# Fitting a nanobody to a Halohasta winged-helix protein

The surface this nanobody covers is a largely helical face of the Ribonuclease R winged-helix domain-containing protein from Halohasta. Methionine, valine and leucine side chains form a greasy patch there, with charged residues around its edge. Every structure and binding effect described here is inferred by computation, and none is an experimental observation.

Target sequence: MDCDNETHPTDSPPDETILHLLEEHKALPTDRIAAEIEESIATIRDRLKMMAEVGLIERRETANGDVWLIW

Starting nanobody (VHH): QVQLVESGGGLVQPGGSLRLSCAASGFTLSRNLSSWVRQAPGEGFEWVSSILSRGTTYDGDSAKGRFTTSRDDAKNTLYLQMSNLQPEDTGVYYCATLLLSASGGPEVSWGQGTQVTVSS

Numbering runs sequentially along each chain and follows no antibody scheme. At the start, the nanobody's CDR2 lies against target E16, L19, E23, L56 and I70, while CDR3 covers the target helix running from D46 to V54. CDR1 reaches target D15, V54 and L56, and framework residues V37, W47 and W110 gather around target V54. Each round is compared with the working design, meaning the best one so far.

## Round 1: L98S/L100F

This pair of CDR3 swaps is predicted to bind far worse and is dropped. Binder L98 had rested against target R47, M50, M51 and V54, while L100 had no consistent contact. The variant has no reliable bound pose. Serine is small and polar, so it plausibly leaves the methionine patch uncovered, but the new phenylalanine could share the blame.

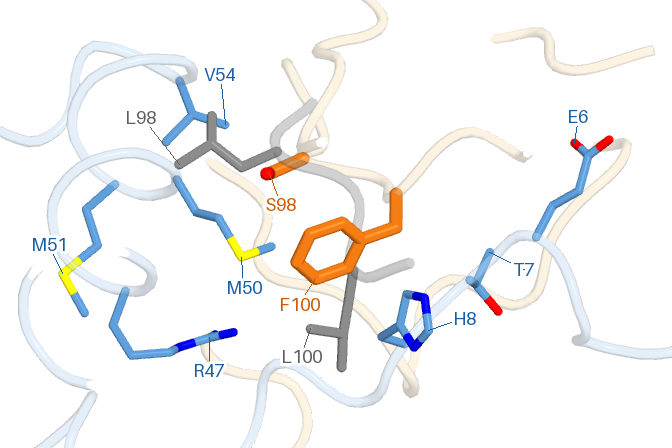
L98S/L100F near target H8, R47, M50, M51 and V54, with old side chains in gray, new ones in orange and target residues in blue. These views use one predicted model apiece and draw its polar contacts as dashes; a bond that most other predictions lack is treated as absent in the text.

## Round 2: L52N

The predicted effect of L52N is strongly negative, so leucine stays. This CDR2 residue sits against target E16 and L19, and with asparagine the complex no longer settles into a dependable pose. The two side chains are similar in size, which points to polarity as the problem: an amide is a poor partner for target L19.

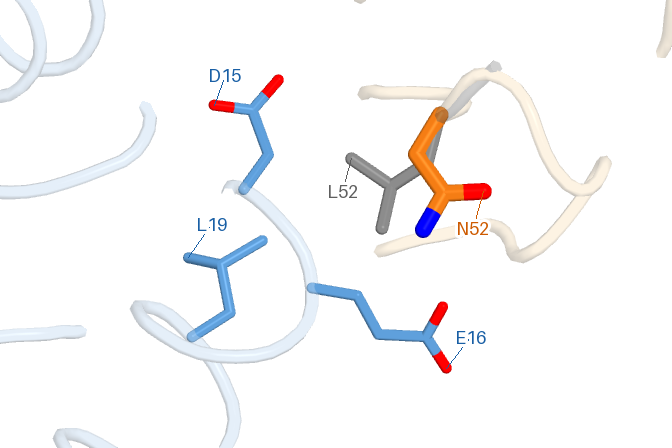
L52N overlaid on the earlier pose, beside target D15, E16 and L19.

## Round 3: P106L

P106L is predicted to diminish binding sharply and is not kept. The CDR3 proline lies against target D46 and M50, and the leucine variant cannot be placed with confidence. Although leucine might seem a good match for methionine, it projects farther than proline and may crowd the helix or reshape the loop.

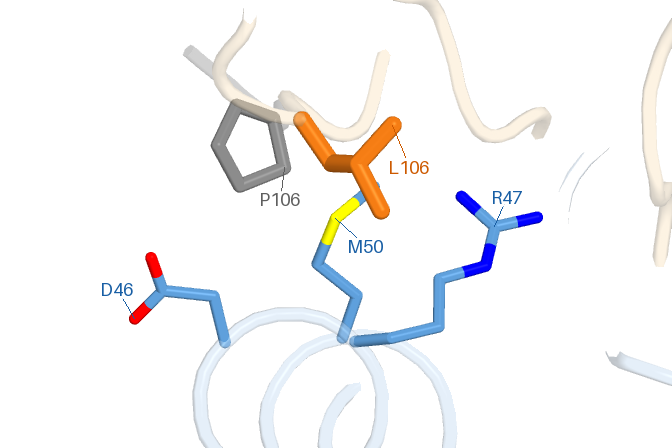
P106L overlaid on the earlier pose, with target D46, R47 and M50.

## Round 4: R54S/L98I

Together these swaps are predicted to be tolerated, with no real gain, so the working design stands. Binder I98 covers the same target residues as leucine did: R47, M50, M51 and V54. In CDR2, binder position 54 only grazes target E16 as either arginine or serine.

Elsewhere, the backbone of binder R31 and binder N32 gain hydrogen bonds to target T10, and binder S35 gains one to the backbone of target V54. Binder L33 loses target D15, and binder V37 and W110 lose target V54. These shifts may roughly cancel. Isoleucine appears to preserve the hydrophobic cover at 98, though it is not tested alone.

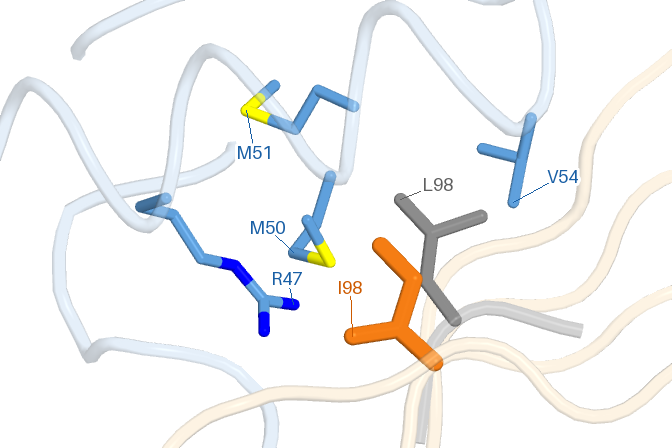
L98I among target R47, M50, M51 and V54.

## Round 5: L100Y/V108A

This CDR3 combination is predicted to be severely damaging and is set aside. Binder V108 had leaned on target M50 and E53, whereas L100 had no regular partner. No trustworthy pose emerges for the variant. Alanine would give up some cover over target M50, but this is also another failure involving an aromatic at 100, so either swap could be responsible.

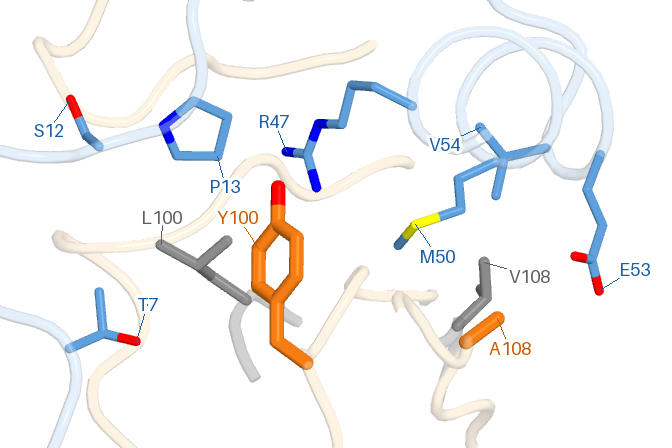
L100Y/V108A overlaid on the earlier pose, with target S12, P13, R47, M50, E53 and V54.

## Round 6: L33Y

With L33Y, the nanobody is predicted to bind much worse, and the swap is rejected. The CDR1 leucine fits against target D15 and L56, while tyrosine yields no convincing placement. A likely explanation is that its long, rigid ring does not fit the space that leucine fills.

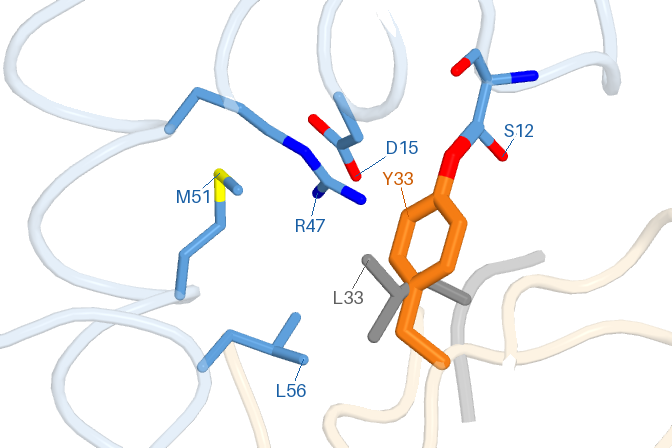
L33Y near target D15, R47, M51 and L56.

## Round 7: N32Y/R54S

N32Y/R54S is predicted to bind better and becomes the working design. The contacts do not explain why. Binder position 32, in CDR1, has no persistent target contact before or after, and binder position 54 still just brushes target E16. R54S also appeared in the neutral round 4, but with a different companion, so neither swap can be credited alone.

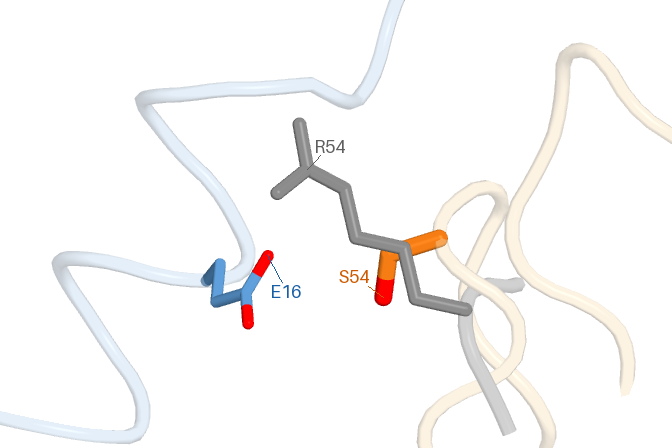
R54S beside target E16.

## Round 8: L98P

The predicted effect of L98P is negative and large, so it goes no further. Leucine reaches target R47, M50, M51 and V54, but proline keeps only M50. Its ring folds back onto the backbone, which shortens its reach and may also distort CDR3. As a lone swap, this shows directly how much the prediction depends on position 98.

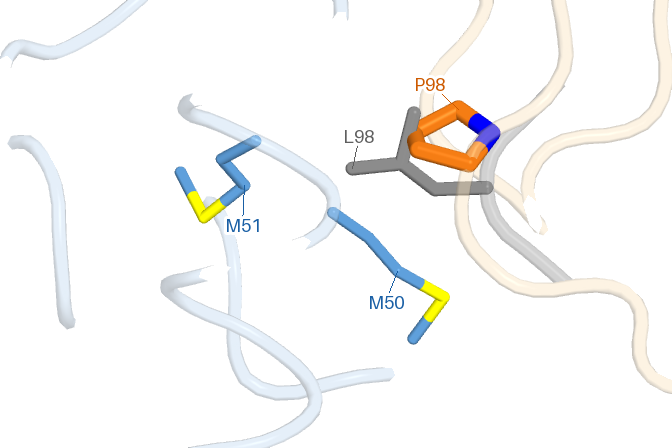
L98P with target M50 and M51, the old binder overlaid on the new pose.

## Round 9: P106G

P106G is predicted to boost binding and is carried forward. Proline had pressed against target D46 and M50, whereas glycine only skims M50, so the gain does not come from added contact at this position. Taken with the leucine of round 3, it suggests that this part of CDR3 benefits from less bulk or more backbone freedom.

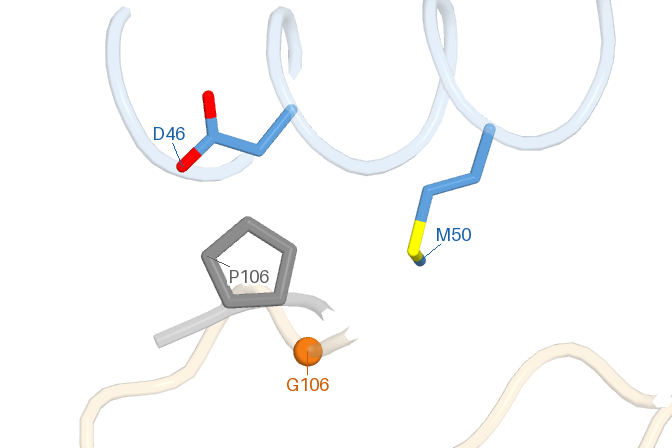
P106G next to target D46 and M50.

## Round 10: L33Y/S53H

These swaps are predicted to diminish binding heavily, and neither is kept. Binder L33 had contacted target D15 and L56, binder S53 in CDR2 had no stable contact, and the variant lacks a credible pose. L33Y alone was enough for such a result in round 6. Histidine at 53 does not rescue it, and its own effect remains unknown.

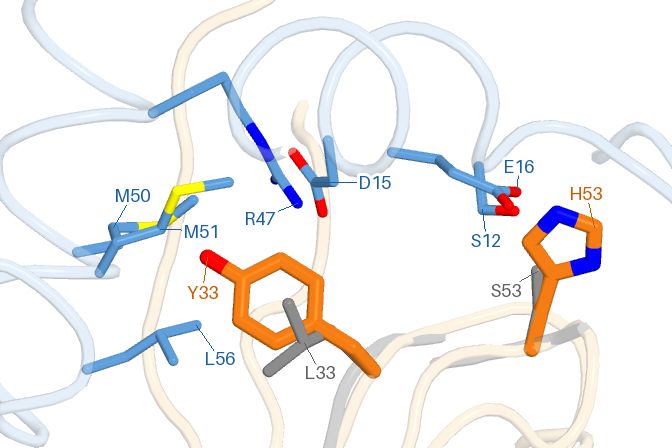
L33Y/S53H overlaid on the earlier pose, with target D15, E16, R47, M51 and L56.

## Round 11: E107T

Predicted binding is essentially unchanged by E107T, so the working design keeps its glutamate. Either side chain at this CDR3 position makes only glancing contact with target M50. Binder L98 picks up contact with target R47, while binder Y58 loses its hydrogen bond to target E23. The charge at 107 seems to matter little, as suits a peripheral position.

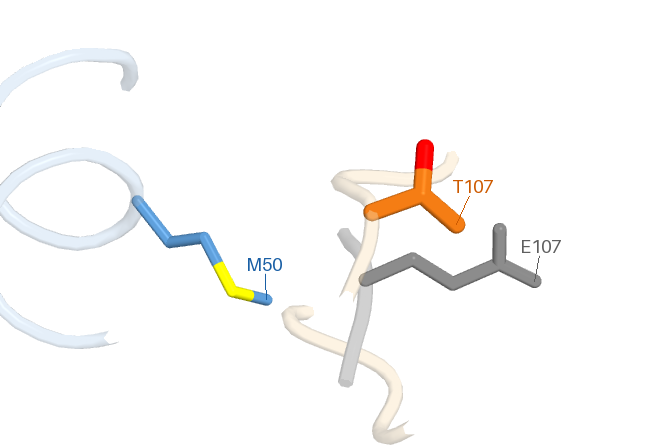
E107T near target M50.

## Round 12: L52Y

L52Y is predicted to be highly damaging and is discarded. Leucine's fit against target E16 and L19 gives way to an uncertain pose. Tyrosine offers plenty of nonpolar surface, but it is larger, flatter and tipped with a hydroxyl. Alongside round 2, this suggests that the site selects for shape as well as hydrophobicity.

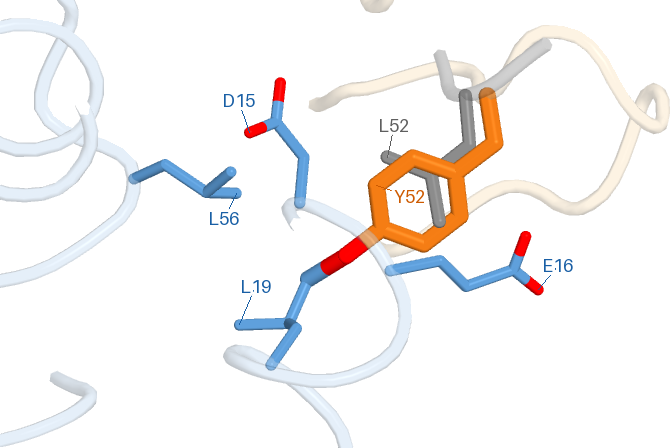
L52Y with target D15, E16, L19 and L56.

## Round 13: S50Y

The S50Y variant is predicted to bind far worse, so serine remains. Binder S50 in CDR2 touches target L56, and no well-defined complex is found with tyrosine. Binder L33, W47 and Y58 also surround that target leucine, probably leaving no room for another ring.

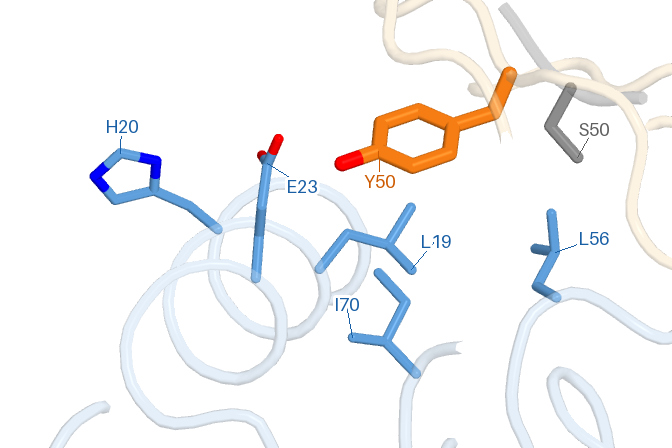
S50Y near target L19, H20, E23, L56 and I70.

## Round 14: G105E

G105E is predicted to be advantageous and joins the working design. The glycine's backbone had hydrogen-bonded to target R47, yet the glutamate has no lasting target contact, so the local contacts do not account for the gain. A change in CDR3 conformation or a loose attraction to that arginine is possible, but no salt bridge is seen.

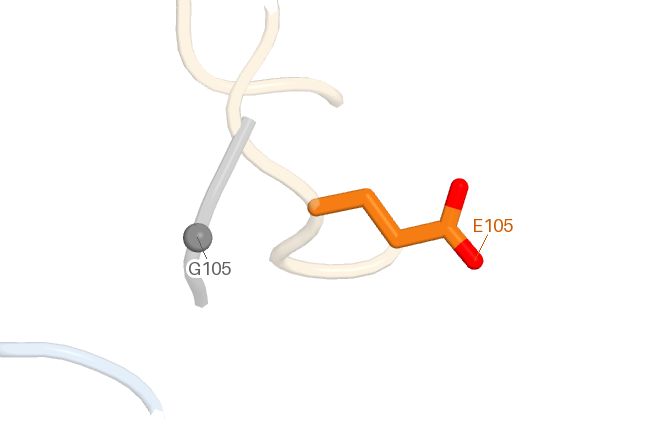
G105E, with the old binder overlaid on the new pose and no target residue close enough to draw.

## Round 15: L33M/L98Q

For L33M/L98Q the predicted effect is steeply negative, and the pair is dropped. Binder M33 retains target D15 and L56 and adds M51. Binder Q98 still touches target M50 and M51, but loses target V54 and the backbone hydrogen bond that L98 makes to target R47 in the working design. Binder L99 loses its backbone bond to R47 too, and binder S50 parts from target L56.

A polar amide on the methionine patch is the natural suspect, consistent with the other swaps at 98. Without a separate test, however, M33 cannot be cleared.

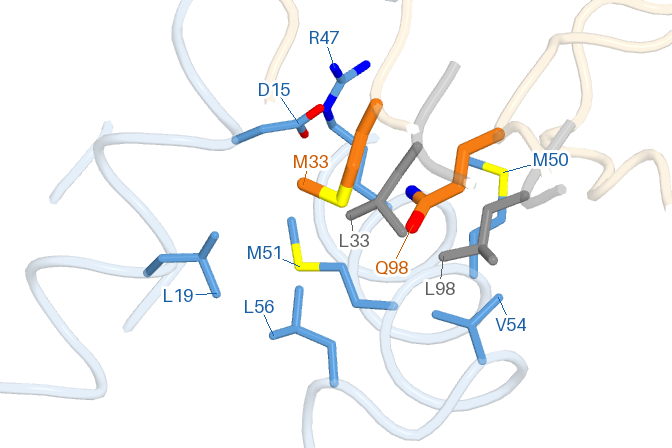
L33M/L98Q among target D15, R47, M50, M51, V54 and L56.

## Round 16: L52Q

L52Q is predicted to diminish binding greatly and is not adopted. Glutamine lies against target E16 and L19 just as leucine does, so the contact partners alone do not explain the loss. Burying an amide costs it hydrogen bonds to water, which target L19 cannot replace. Asparagine, tyrosine and glutamine all plausibly fall short of leucine's compact, nonpolar fit.

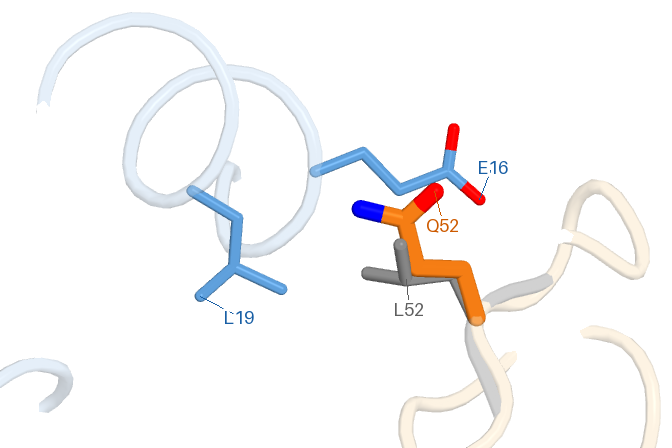
L52Q beside target E16 and L19, the old binder overlaid on the new pose.

## Round 17: S35L

With S35L the design is predicted to bind worse, so serine is retained. Both residues at this CDR1 position touch target V54. With leucine, however, binder W47 loses target V54, and binder S50 and Y58 lose target L56. A new hydrogen bond from the backbone of binder R31 to target S12 does not make up the difference. The extra bulk probably wedges neighboring residues away from the target.

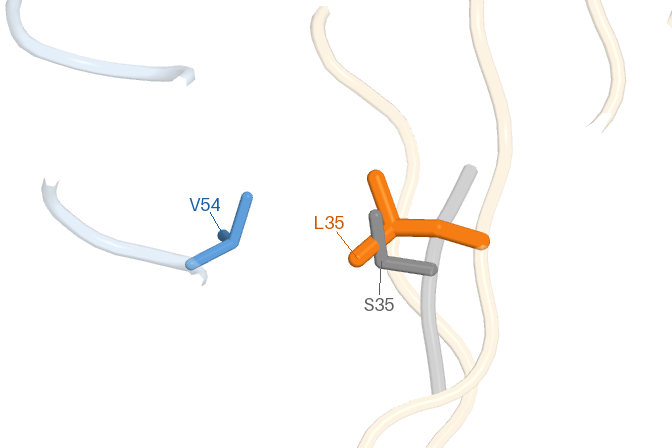
S35L against target V54.

## The final design

The best design is the one from round 14, carrying N32Y/R54S/G105E/P106G. It is predicted to bind far better than the starting nanobody, with a confidently modelled interface.

Final sequence: QVQLVESGGGLVQPGGSLRLSCAASGFTLSRYLSSWVRQAPGEGFEWVSSILSSGTTYDGDSAKGRFTTSRDDAKNTLYLQMSNLQPEDTGVYYCATLLLSASGEGEVSWGQGTQVTVSS

In this complex, binder Y32 and L100 rest on target P13, and binder S54 hydrogen-bonds to target E16, although the contacts at 32 and 54 were not established when those swaps entered. Binder R31, Y58 and W110 hydrogen-bond to target H8, E23 and E53, respectively.

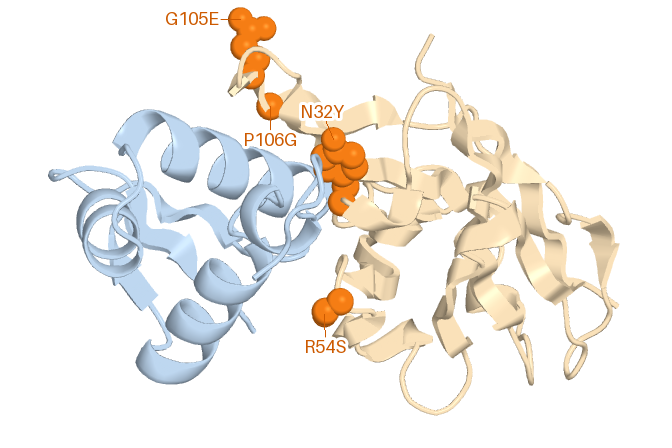
The whole final complex, with the target in pale blue, the binder in pale orange and the side chains that differ from the start as orange spheres.

## What this target wants from a binder

The predictions favor close-fitting aliphatic side chains over the target's hydrophobic face. Binder 98 does best with leucine, or possibly isoleucine, over target M50, M51 and V54, and in the final design the backbone at 98 and 99 engages target R47. Leucine is also preferred at binder 52, against target E16 and L19, and at binder 33, against target D15 and L56. Binder V37, W47, Y58, V108 and W110 complete the interface, though none is tested individually.

Small residues are favored at binder 35 and 50, where space around target V54 and L56 appears tight. At the edges, the predictions prefer glycine at 106, glutamate at 105 and the Y32/S54 pair, while 107 accepts glutamate or threonine.

They argue against tyrosine at 33, 50 or 52, amides at 52, proline at 98, and leucine at 35 or 106. Polar residues at 98 and aromatics at 100 are also suspect, but appear only in combinations. Overall, the modelled gains come from keeping the hydrophobic center intact and adjusting the loops around it.